The target is a type II toxin-antitoxin system PemK/MazF family toxin from Lactobacillaceae.

Target sequence: MNLNERINQKNNDLDAWNIHKKELAESCIKKIENNALRGKKYPSCGQIYLTELGENIGYEINAPHPALIISKNIYNKTGTVIVAPISSGKIRNHKHLLKCQYILSSQKYPHYLSKDSVVKLDQMRCISVNRLKEYRGRVNSDDMERIKKRIKFVLDID

Starting minibinder sequence: NSDDEPVSPEQLASFLNKLGLSPEDMDVVLMPKGAEPLAKVRAKIEERMPTSDLSAAQKRRLIRALDRIERAV

The predicted pose of the binder on its target:
């Protein structure tokens, strides 16, 4: 695909997402008006949801992906969450990128991972809970503890 | 026939979401820790299946997937 074809395809993908994004935004407004957005149940830290990340720019992750809820439970009640996307692609082995990529083994999670997957901590983002779709599972406490340490490292807190 | 194919993890999660299972109940299926909790959630699944949007083929595949998970517990 030549450069112009790639640009046109990106514009088409953005336009298609914008239609759906407007639907999500309208749905969210209606839920807020009816006090239904936050509901009686909310996402919990460590849970994984299929998430509509949308069509984005450059190396930002596009299209629906499983995403790990990384924000504390007390902050997940407000209508937004902070997530890290999960990808089944190859691990980028550049030295500085190894720390922002946390491997979830399909052998450890055989019923919700079909293959080894990577939590992309450099792709963390705040999203509306209205982007969360199917529940996919959760990480165990050992993995979540290690992920939290990696988050601190990625954000240069230690 | 699609009835004979193993249910993928993504398909299993999709079936369980269509049944309206809570994340806590889905965790029991997806990360089983014992036979008794799994049997209790399986009973909920079987109660909801008749009125679900799952096709007859999807229901049979779900039951086979649950049988496989129970044998592994």
């Amino acid at each position: 695909m030549n450069l112009n074809e790639r640009i046109n395809q990106k514009n088409n993908d953005l336009d298609a997402w914008n239609i759906h994004k407007k639907e999500l935004a309208e749905s969210c407004i209606k839920k807020i008006e009816n006090n239904a957005l936050r509901g009686k149940k909310y996402p919990s830290c460590g849970q994984i949801y299929l998430t509509e990340l949308g069509e984005n720019i450059g190396y930002e992750i596009n299209a629906p992906h499983p995403a790990l809820i990384i924000s504390k439970n007390i902050y997940n009640k407000t209508g937004t969450v902070i997530v890290a996307p999960i990808s089944s692609g190859k691990i980028r082995n550049h030295k500085h990128l190894l720390k922002c990529q946390y491997i979830l083994s399909s052998q450890k999670y055989p019923h919700y991972l079909s293959k080894d997957s990577v939590v992309k901590l450099d792709q963390m983002r705040c999203i509306s809970v209205n982007r969360l779709k199917e529940y996919r599972g959760r990480v165990n406490s050992d993995d979540m503890e290690r992920i939290k340490k990696r988050i601190k490292f990625v954000l240069d807190i230690d | 026939n699609s009835d004979d194919e193993p249910v993928s993890p993504e398909q299993l999660a999709s079936f369980l979401n269509k049944l309206g299972l809570s994340p806590e109940d889905m965790d029991v299926v997806l990360m089983p820790k014992g036979a008794e909790p799994l049997a209790k959630v399986r009973a909920k699944i079987e109660e909801r299946m008749p009125t679900s949007d799952l096709s007859a083929a999807q229901k049979r595949r779900l039951i086979r997937a649950l049988d496989r998970i129970e044998r592994a517990v």

All structures and binding effects here are computed predictions that would need to be confirmed by experiment.

## Candidate 1: P9A/M31E

In the starting design, which is the first parent, the binder's P9 in helix 1 rests against the target loop H111, Y112, L113 and S114. The binder's M31, in the loop after helix 2, lies against target Y109. With P9A/M31E, predicted affinity falls sharply, and no reliable binding pose emerges. Alanine offers less surface than the proline ring, and glutamate puts a charge in place of a nonpolar contact, so either could be responsible.

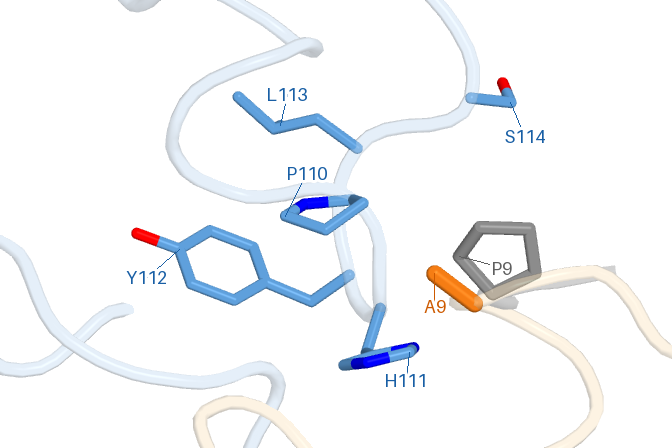
P9A overlaid on the parent's pose near target P110 to S114, with the old side chain gray, the new one orange and target residues blue. Only one of the repeated predictions is pictured each time, with dashes for its possible hydrogen bonds; only those that persist from model to model count as bonds in the text.

## Candidate 2: M31E/I69L

M31E, at the contact with target Y109, is now paired with a substitution of I69, which reaches target H111 from helix 4. The pair is predicted to bind much worse, and its placement is uncertain. Leucine keeps the size and hydrophobicity of isoleucine, making the glutamate the likelier suspect, although neither is tested alone.

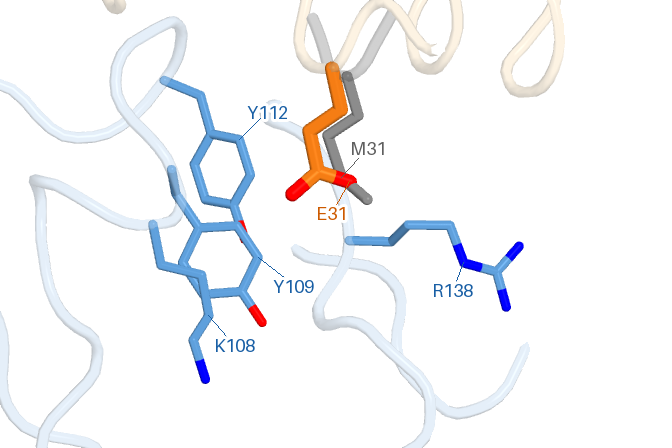
M31E overlaid on the parent's pose, with target K108, Y109, Y112 and R138.

## Candidate 3: P9L/N17K

Both sites are in helix 1. P9 meets the target's H111 to S114 loop, while N17 lies against target E134 and hydrogen bonds to the backbone of Y135. This candidate scores far below the parent and has no dependable pose. Lysine might pair with E134, but it probably cannot reproduce the short amide's backbone bond, and leucine may crowd the loop.

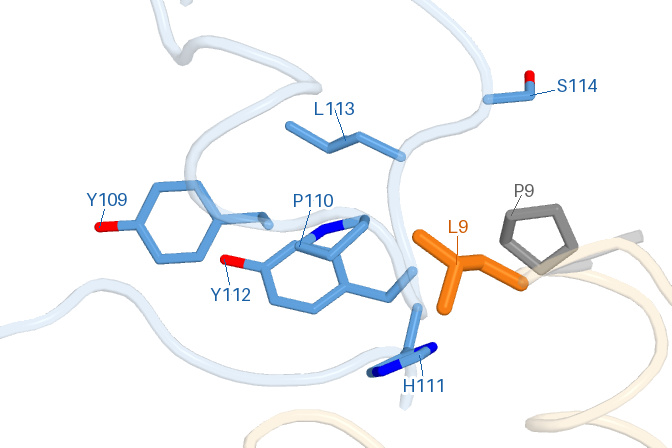
P9L overlaid on the parent's pose, with target Y109 to S114.

## Candidate 4: A13M/N17H

A13 sits against target R136, one helical turn from the N17 contact with E134 and Y135. Substituting both is predicted to be strongly damaging, and the complex cannot be modelled with confidence. Both side chains grow, which may hold helix 1 away from the target strand.

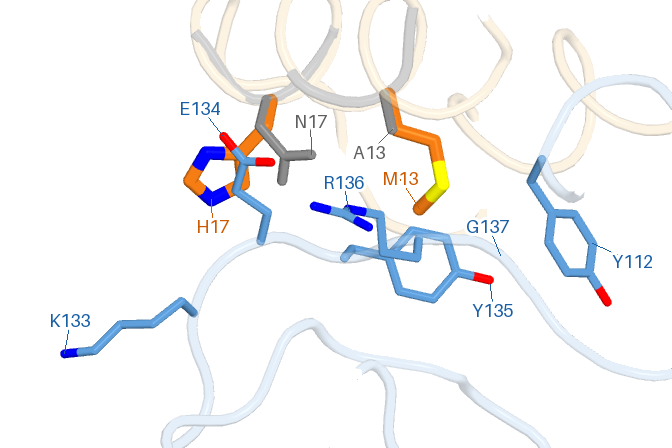
A13M/N17H overlaid on the parent's pose, with target Y112 and K133 to G137.

## Candidate 5: N17Q/L30A

N17 bonds to the backbone of target Y135, and L30 in helix 2 contacts target H111. Predicted affinity drops steeply with N17Q/L30A, leaving no trustworthy pose. Glutamine retains the amide but carries it one carbon farther out, while alanine removes most of a hydrophobic side chain. Either change could loosen the fit.

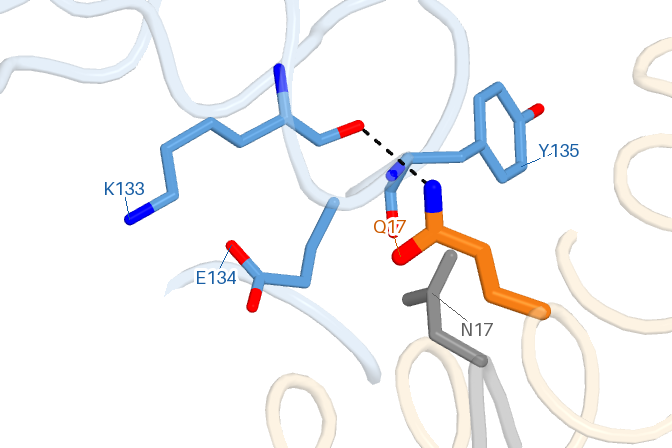
N17Q beside target K133, E134 and Y135.

## Candidate 6: P9D/I69Y

The parent's P9 and I69 both touch target H111, with P9 also covering Y112 to S114. The candidate is predicted to bind far worse, with no clear docking arrangement. Aspartate is costly to shield from water at a packing site, and tyrosine adds considerable bulk; their effects cannot be separated.

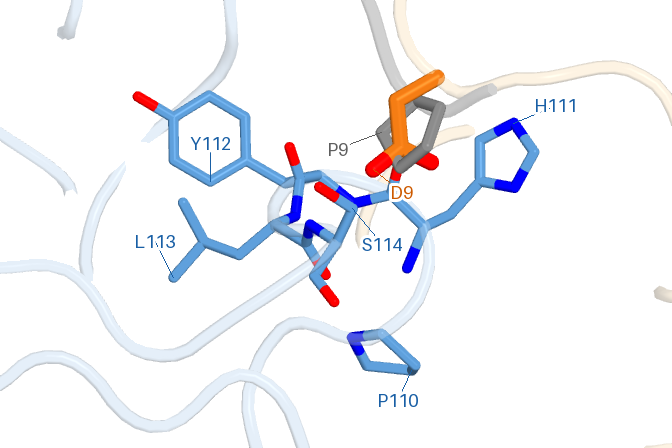
P9D beside target P110 to S114.

## Candidate 7: E10R/M31F

E10 in helix 1 hydrogen bonds to target S114, and M31 leans on target Y109. E10R/M31F scores well below the parent, and its pose is unresolved. Arginine swaps a hydrogen bond acceptor for a positive donor near the target's R136. Phenylalanine stays nonpolar but may be too rigid to stand in for methionine.

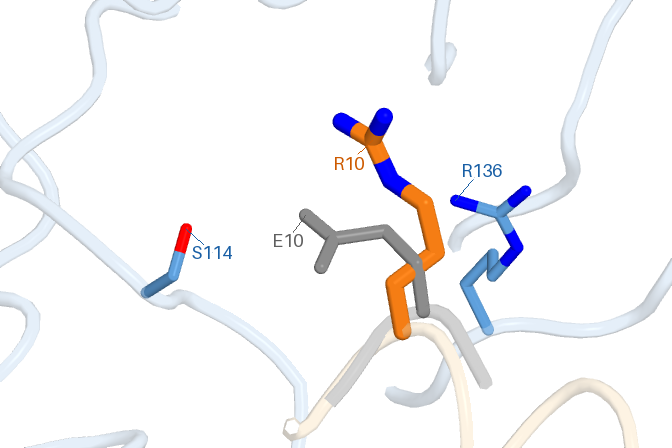
E10R with target S114 and R136.

## Candidate 8: L30R/I69L

L30 and I69 each contact target H111, from helices 2 and 4 respectively. Together these substitutions are predicted to be very damaging, and no convincing pose results. Arginine plausibly does more harm than the conservative leucine, since it brings positive charge toward a surface that already carries R136 and R138.

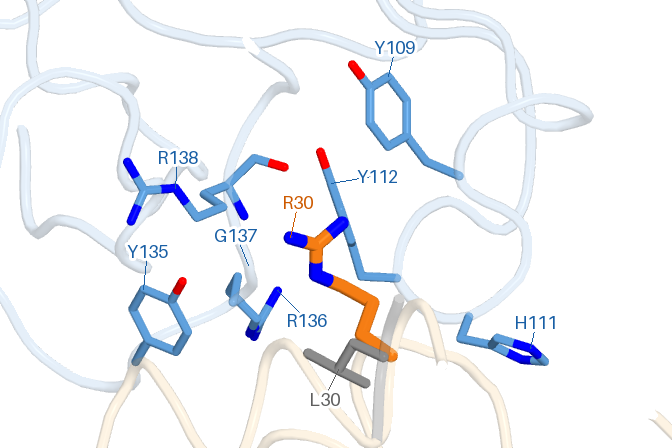
L30R overlaid on the parent's pose, with target Y109, H111, Y112 and Y135 to R138.

## Candidate 9: V7I/M31E

V7, in the loop before helix 1, has no consistent target contact, whereas M31 touches target Y109. Predicted affinity falls a long way, and the binder's position is uncertain. V7I is a mild change outside the contacts, which again suggests that glutamate is a poor replacement for the nonpolar M31.

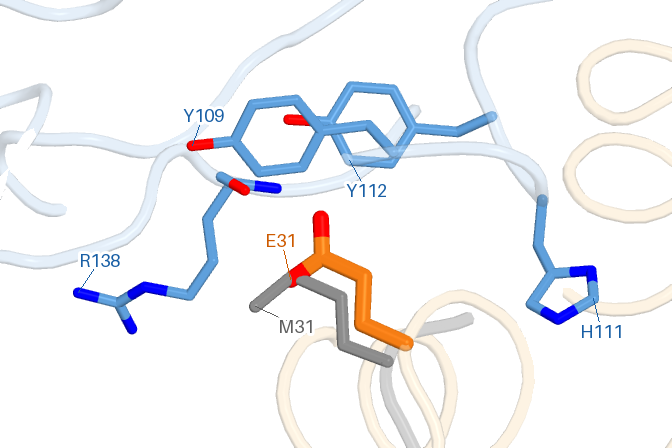
M31E overlaid on the parent's pose, with target Y109, H111, Y112 and R138.

## Candidate 10: N17D/I69V

This pair alters N17, at target E134 and Y135, and shortens I69, at target H111. It scores far below the parent and yields no reliable complex. Aspartate has nearly the shape of asparagine, but it cannot donate the same hydrogen bond and places negative charge next to E134. Valine may contribute as well.

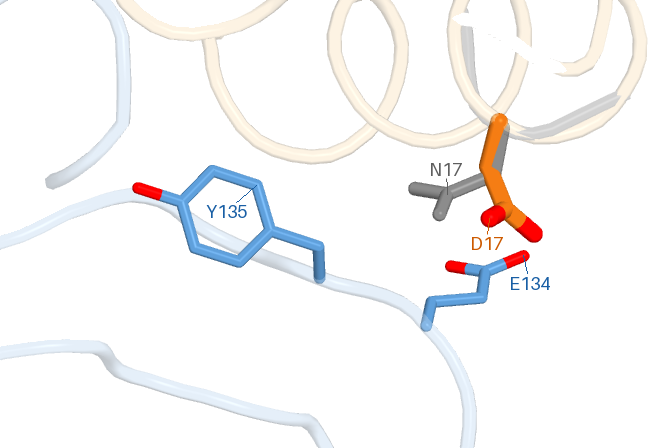
N17D overlaid on the parent's pose, with target E134 and Y135.

## Candidate 11: V29A/M31T

V29 in helix 2 only grazes target H111, and M31 rests on target Y109. The candidate is predicted to bind worse, a plain loss rather than a severe one, though its pose is also doubtful. Both side chains shrink, and threonine probably lacks the reach of methionine.

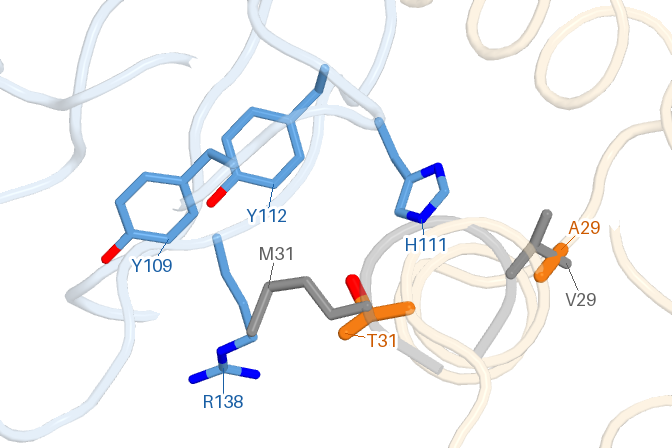
V29A/M31T with target Y109, H111, Y112 and R138.

## Candidate 12: P9Y/P32N

P9 fits against the target's H111 to S114 loop, while the binder's loop residue P32 just brushes H111. Replacing both prolines lowers predicted affinity greatly and leaves the pose undefined. Tyrosine may not fit the space, and losing prolines may relax the backbone. Small, aliphatic, acidic and aromatic replacements of P9 have all fared badly, always alongside another substitution.

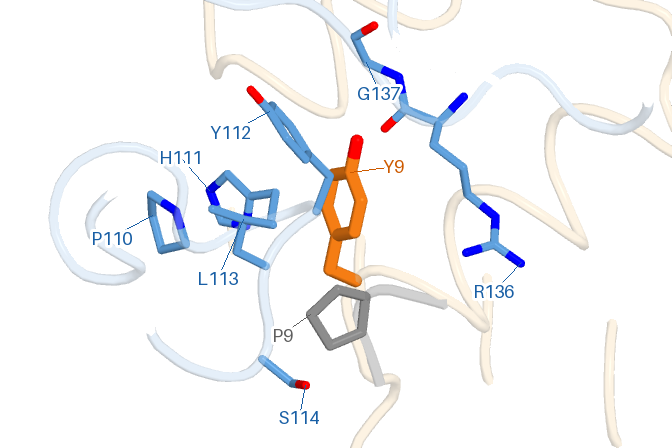
P9Y overlaid on the parent's pose, with target P110 to S114, R136 and G137.

## Candidate 13: P23M/L30Y

In helix 2, P23 lies on target Y135 and L30 on target H111. P23M/L30Y is predicted to be highly damaging, with no credible pose. A stiff aromatic ring may be hard to accommodate at position 30, and methionine gives up the compact proline contact with Y135.

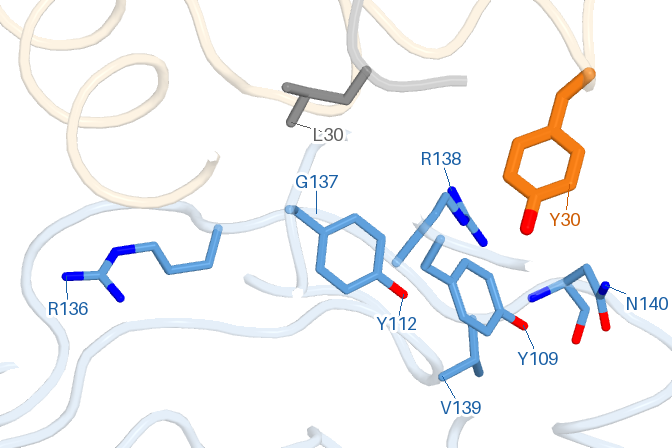
L30Y overlaid on the parent's pose, with target Y109, Y112 and R136 to N140.

## Candidate 14: M26I/L30M

M26 in helix 2 contacts target Y135, and L30, a turn later, contacts target H111. Predicted affinity rises substantially, and M26I/L30M becomes the parent.

I26 keeps the contact with Y135, while M30 settles against Y112. Elsewhere, the binder's E10 gains a hydrogen bond to the S114 backbone and packs against L113 and S114, and I69 loses its contact with H111. The binder appears to reseat itself slightly. Methionine is long, flexible and nonpolar, which may let it fit beside Y112 in a way that alanine, arginine and tyrosine cannot. I26 could be equally important, because the two are only tested together.

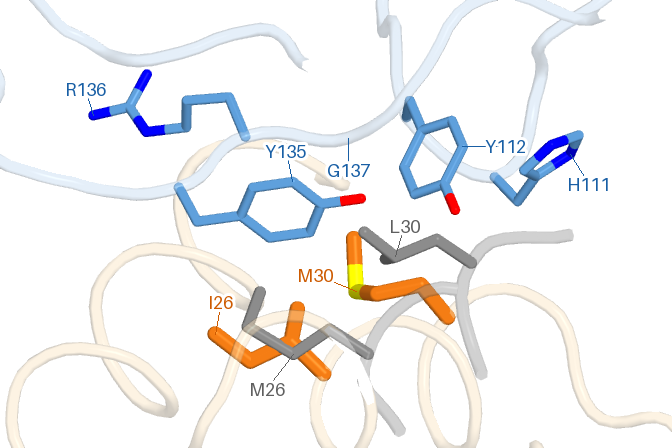
M26I/L30M with target H111, Y112, Y135, R136 and G137.

## Candidate 15: D3E/M31E

In the new parent, M31 lies against target H111 and Y112, and D3, near the N terminus, makes no lasting contact. D3E/M31E scores below this parent and is dropped. E3 stays off the target. E31 touches Y112 and hydrogen bonds to it, but the contact with H111 disappears, as does the one between E10 and target L113. The new hydrogen bond apparently does not repay the lost packing and the cost of partly burying a charge.

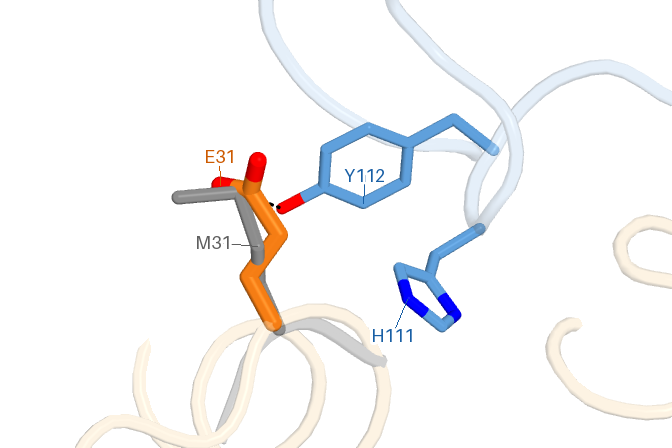
M31E with target H111 and Y112.

## Candidate 16: D4G/I69K

Neither D4, in the N-terminal loop, nor I69, in helix 4, holds a steady contact with the target in this parent. The pair is predicted to be advantageous and is carried forward on top of M26I/L30M. G4 remains uninvolved, and K69 only skims target H111, so the contacts do not explain the gain. Lysine may suit an exposed position better than isoleucine, and both substitutions make the binder's net charge more positive.

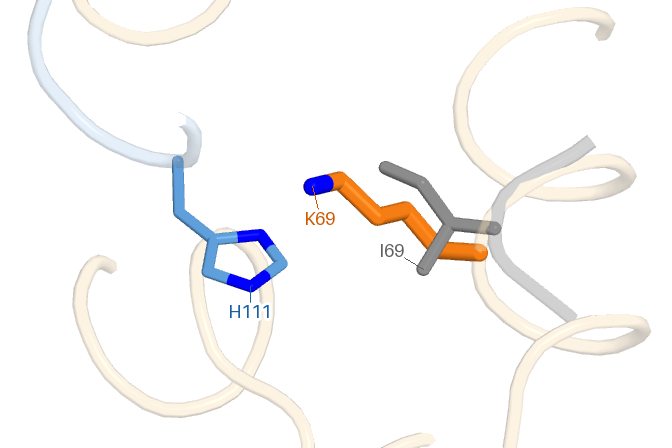
I69K beside target H111.

## Candidate 17: E10T/D27Y

The parent's E10 hydrogen bonds to both the side chain and backbone of target S114. D27 in helix 2 hydrogen bonds to target Y112 and Y135 and rests against the latter. With E10T/D27Y, predicted affinity falls heavily and the pose becomes unreliable. Threonine is probably too short to bridge to S114, and tyrosine too large to sit where the small carboxylate links the target's tyrosines.

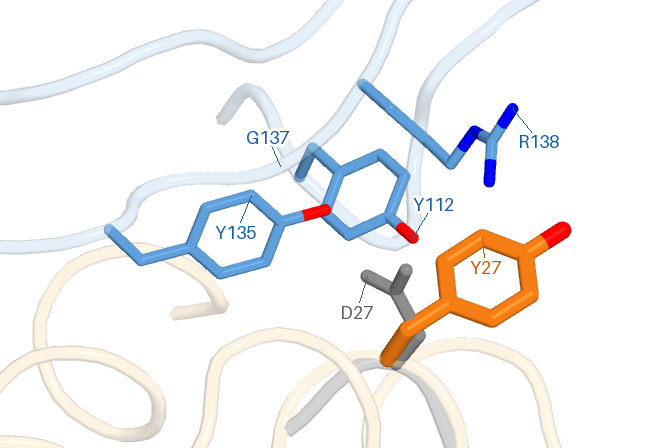
D27Y overlaid on the parent's pose, with target Y112, Y135, G137 and R138.

## Candidate 18: S22E/K69S

S22, in the loop leading into helix 2, lightly touches target K41, and K69 does the same with target H111. This candidate is predicted to bind worse than the parent. E22 forms no salt bridge and stays in marginal contact with K41, while S69 loses touch with the target. These small shifts say little about the cause, though serine just before a helix often caps it, and S22E may sacrifice that.

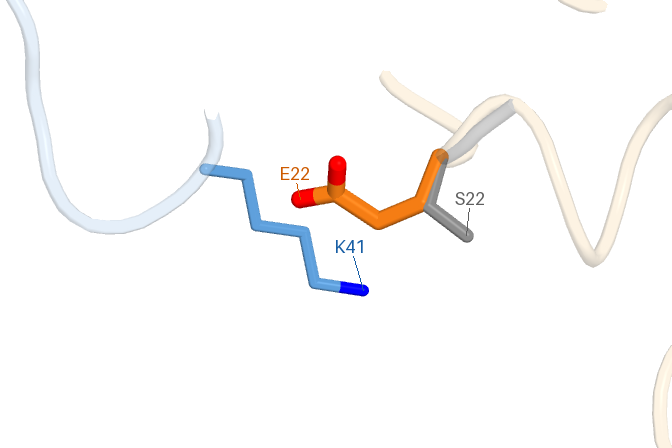
S22E beside target K41.

## Candidate 19: D27E/M30Q

D27 bonds to target Y112 and Y135, while M30 packs against Y112 and hydrogen bonds to H111 through its backbone. D27E/M30Q scores far below the parent, with no well-defined pose. Glutamate keeps the charge but may overshoot the tyrosine hydroxyls. Glutamine is about as long as methionine but polar, so it is probably a poorer partner for the Y112 ring.

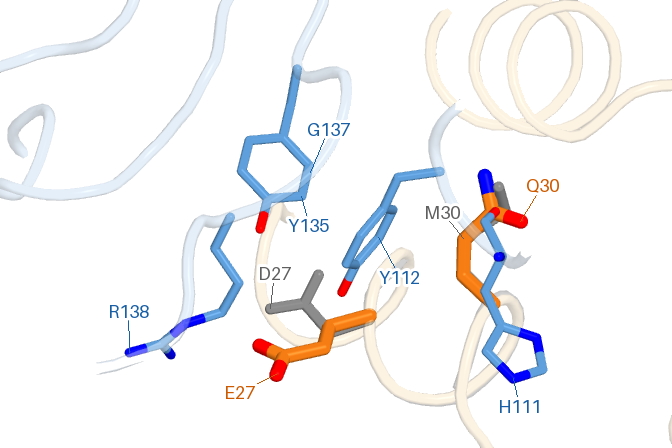
D27E/M30Q overlaid on the parent's pose, with target H111, Y112, Y135, G137 and R138.

## The resulting design

The best design is candidate 16, which carries D4G/M26I/L30M/I69K. It is predicted to bind far better than the starting design, and its interface is modelled with confidence.

Final sequence: NSDGEPVSPEQLASFLNKLGLSPEDIDVVMMPKGAEPLAKVRAKIEERMPTSDLSAAQKRRLIRALDRKERAV

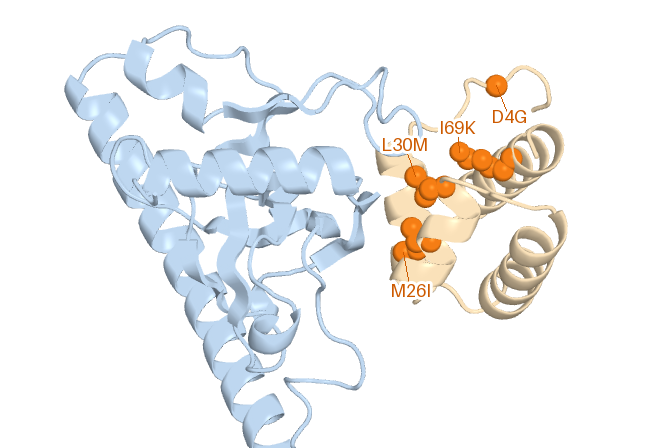
The final complex, with the target pale blue, the binder pale orange and the side chains that differ from the start as orange spheres.

## What the target wants

The predictions favor a binder whose first two helices span the target's H111 to S114 loop and the strand bearing E134 and Y135. Since every candidate changes a pair of residues, preferences at single positions are inferences.

On helix 1, the favored residues are a compact proline at 9 against the loop, a glutamate at 10 that reaches S114, a small alanine at 13, and an asparagine at 17 for the Y135 backbone. The binder's S14, never varied, hydrogen bonds to E134.

On and just after helix 2, the predictions favor nonpolar side chains around the target's aromatic rings: P23 and I26 on Y135, M30 on Y112, and M31 on H111 and Y112. A short aspartate at 27 links Y112 and Y135, and the binder's E24, also never varied, forms a salt bridge with K41. The peripheral positions 4 and 69 accept glycine and lysine with a predicted gain.

The predictions argue against replacing P9 or N17, putting charged or polar side chains at 30 or 31, and adding aromatic bulk at 9, 27, 30 or 31. Even the close replacements N17Q, N17D and D27E appear only in candidates predicted to bind much worse, which suggests that these polar contacts need both the length and the chemistry they already have.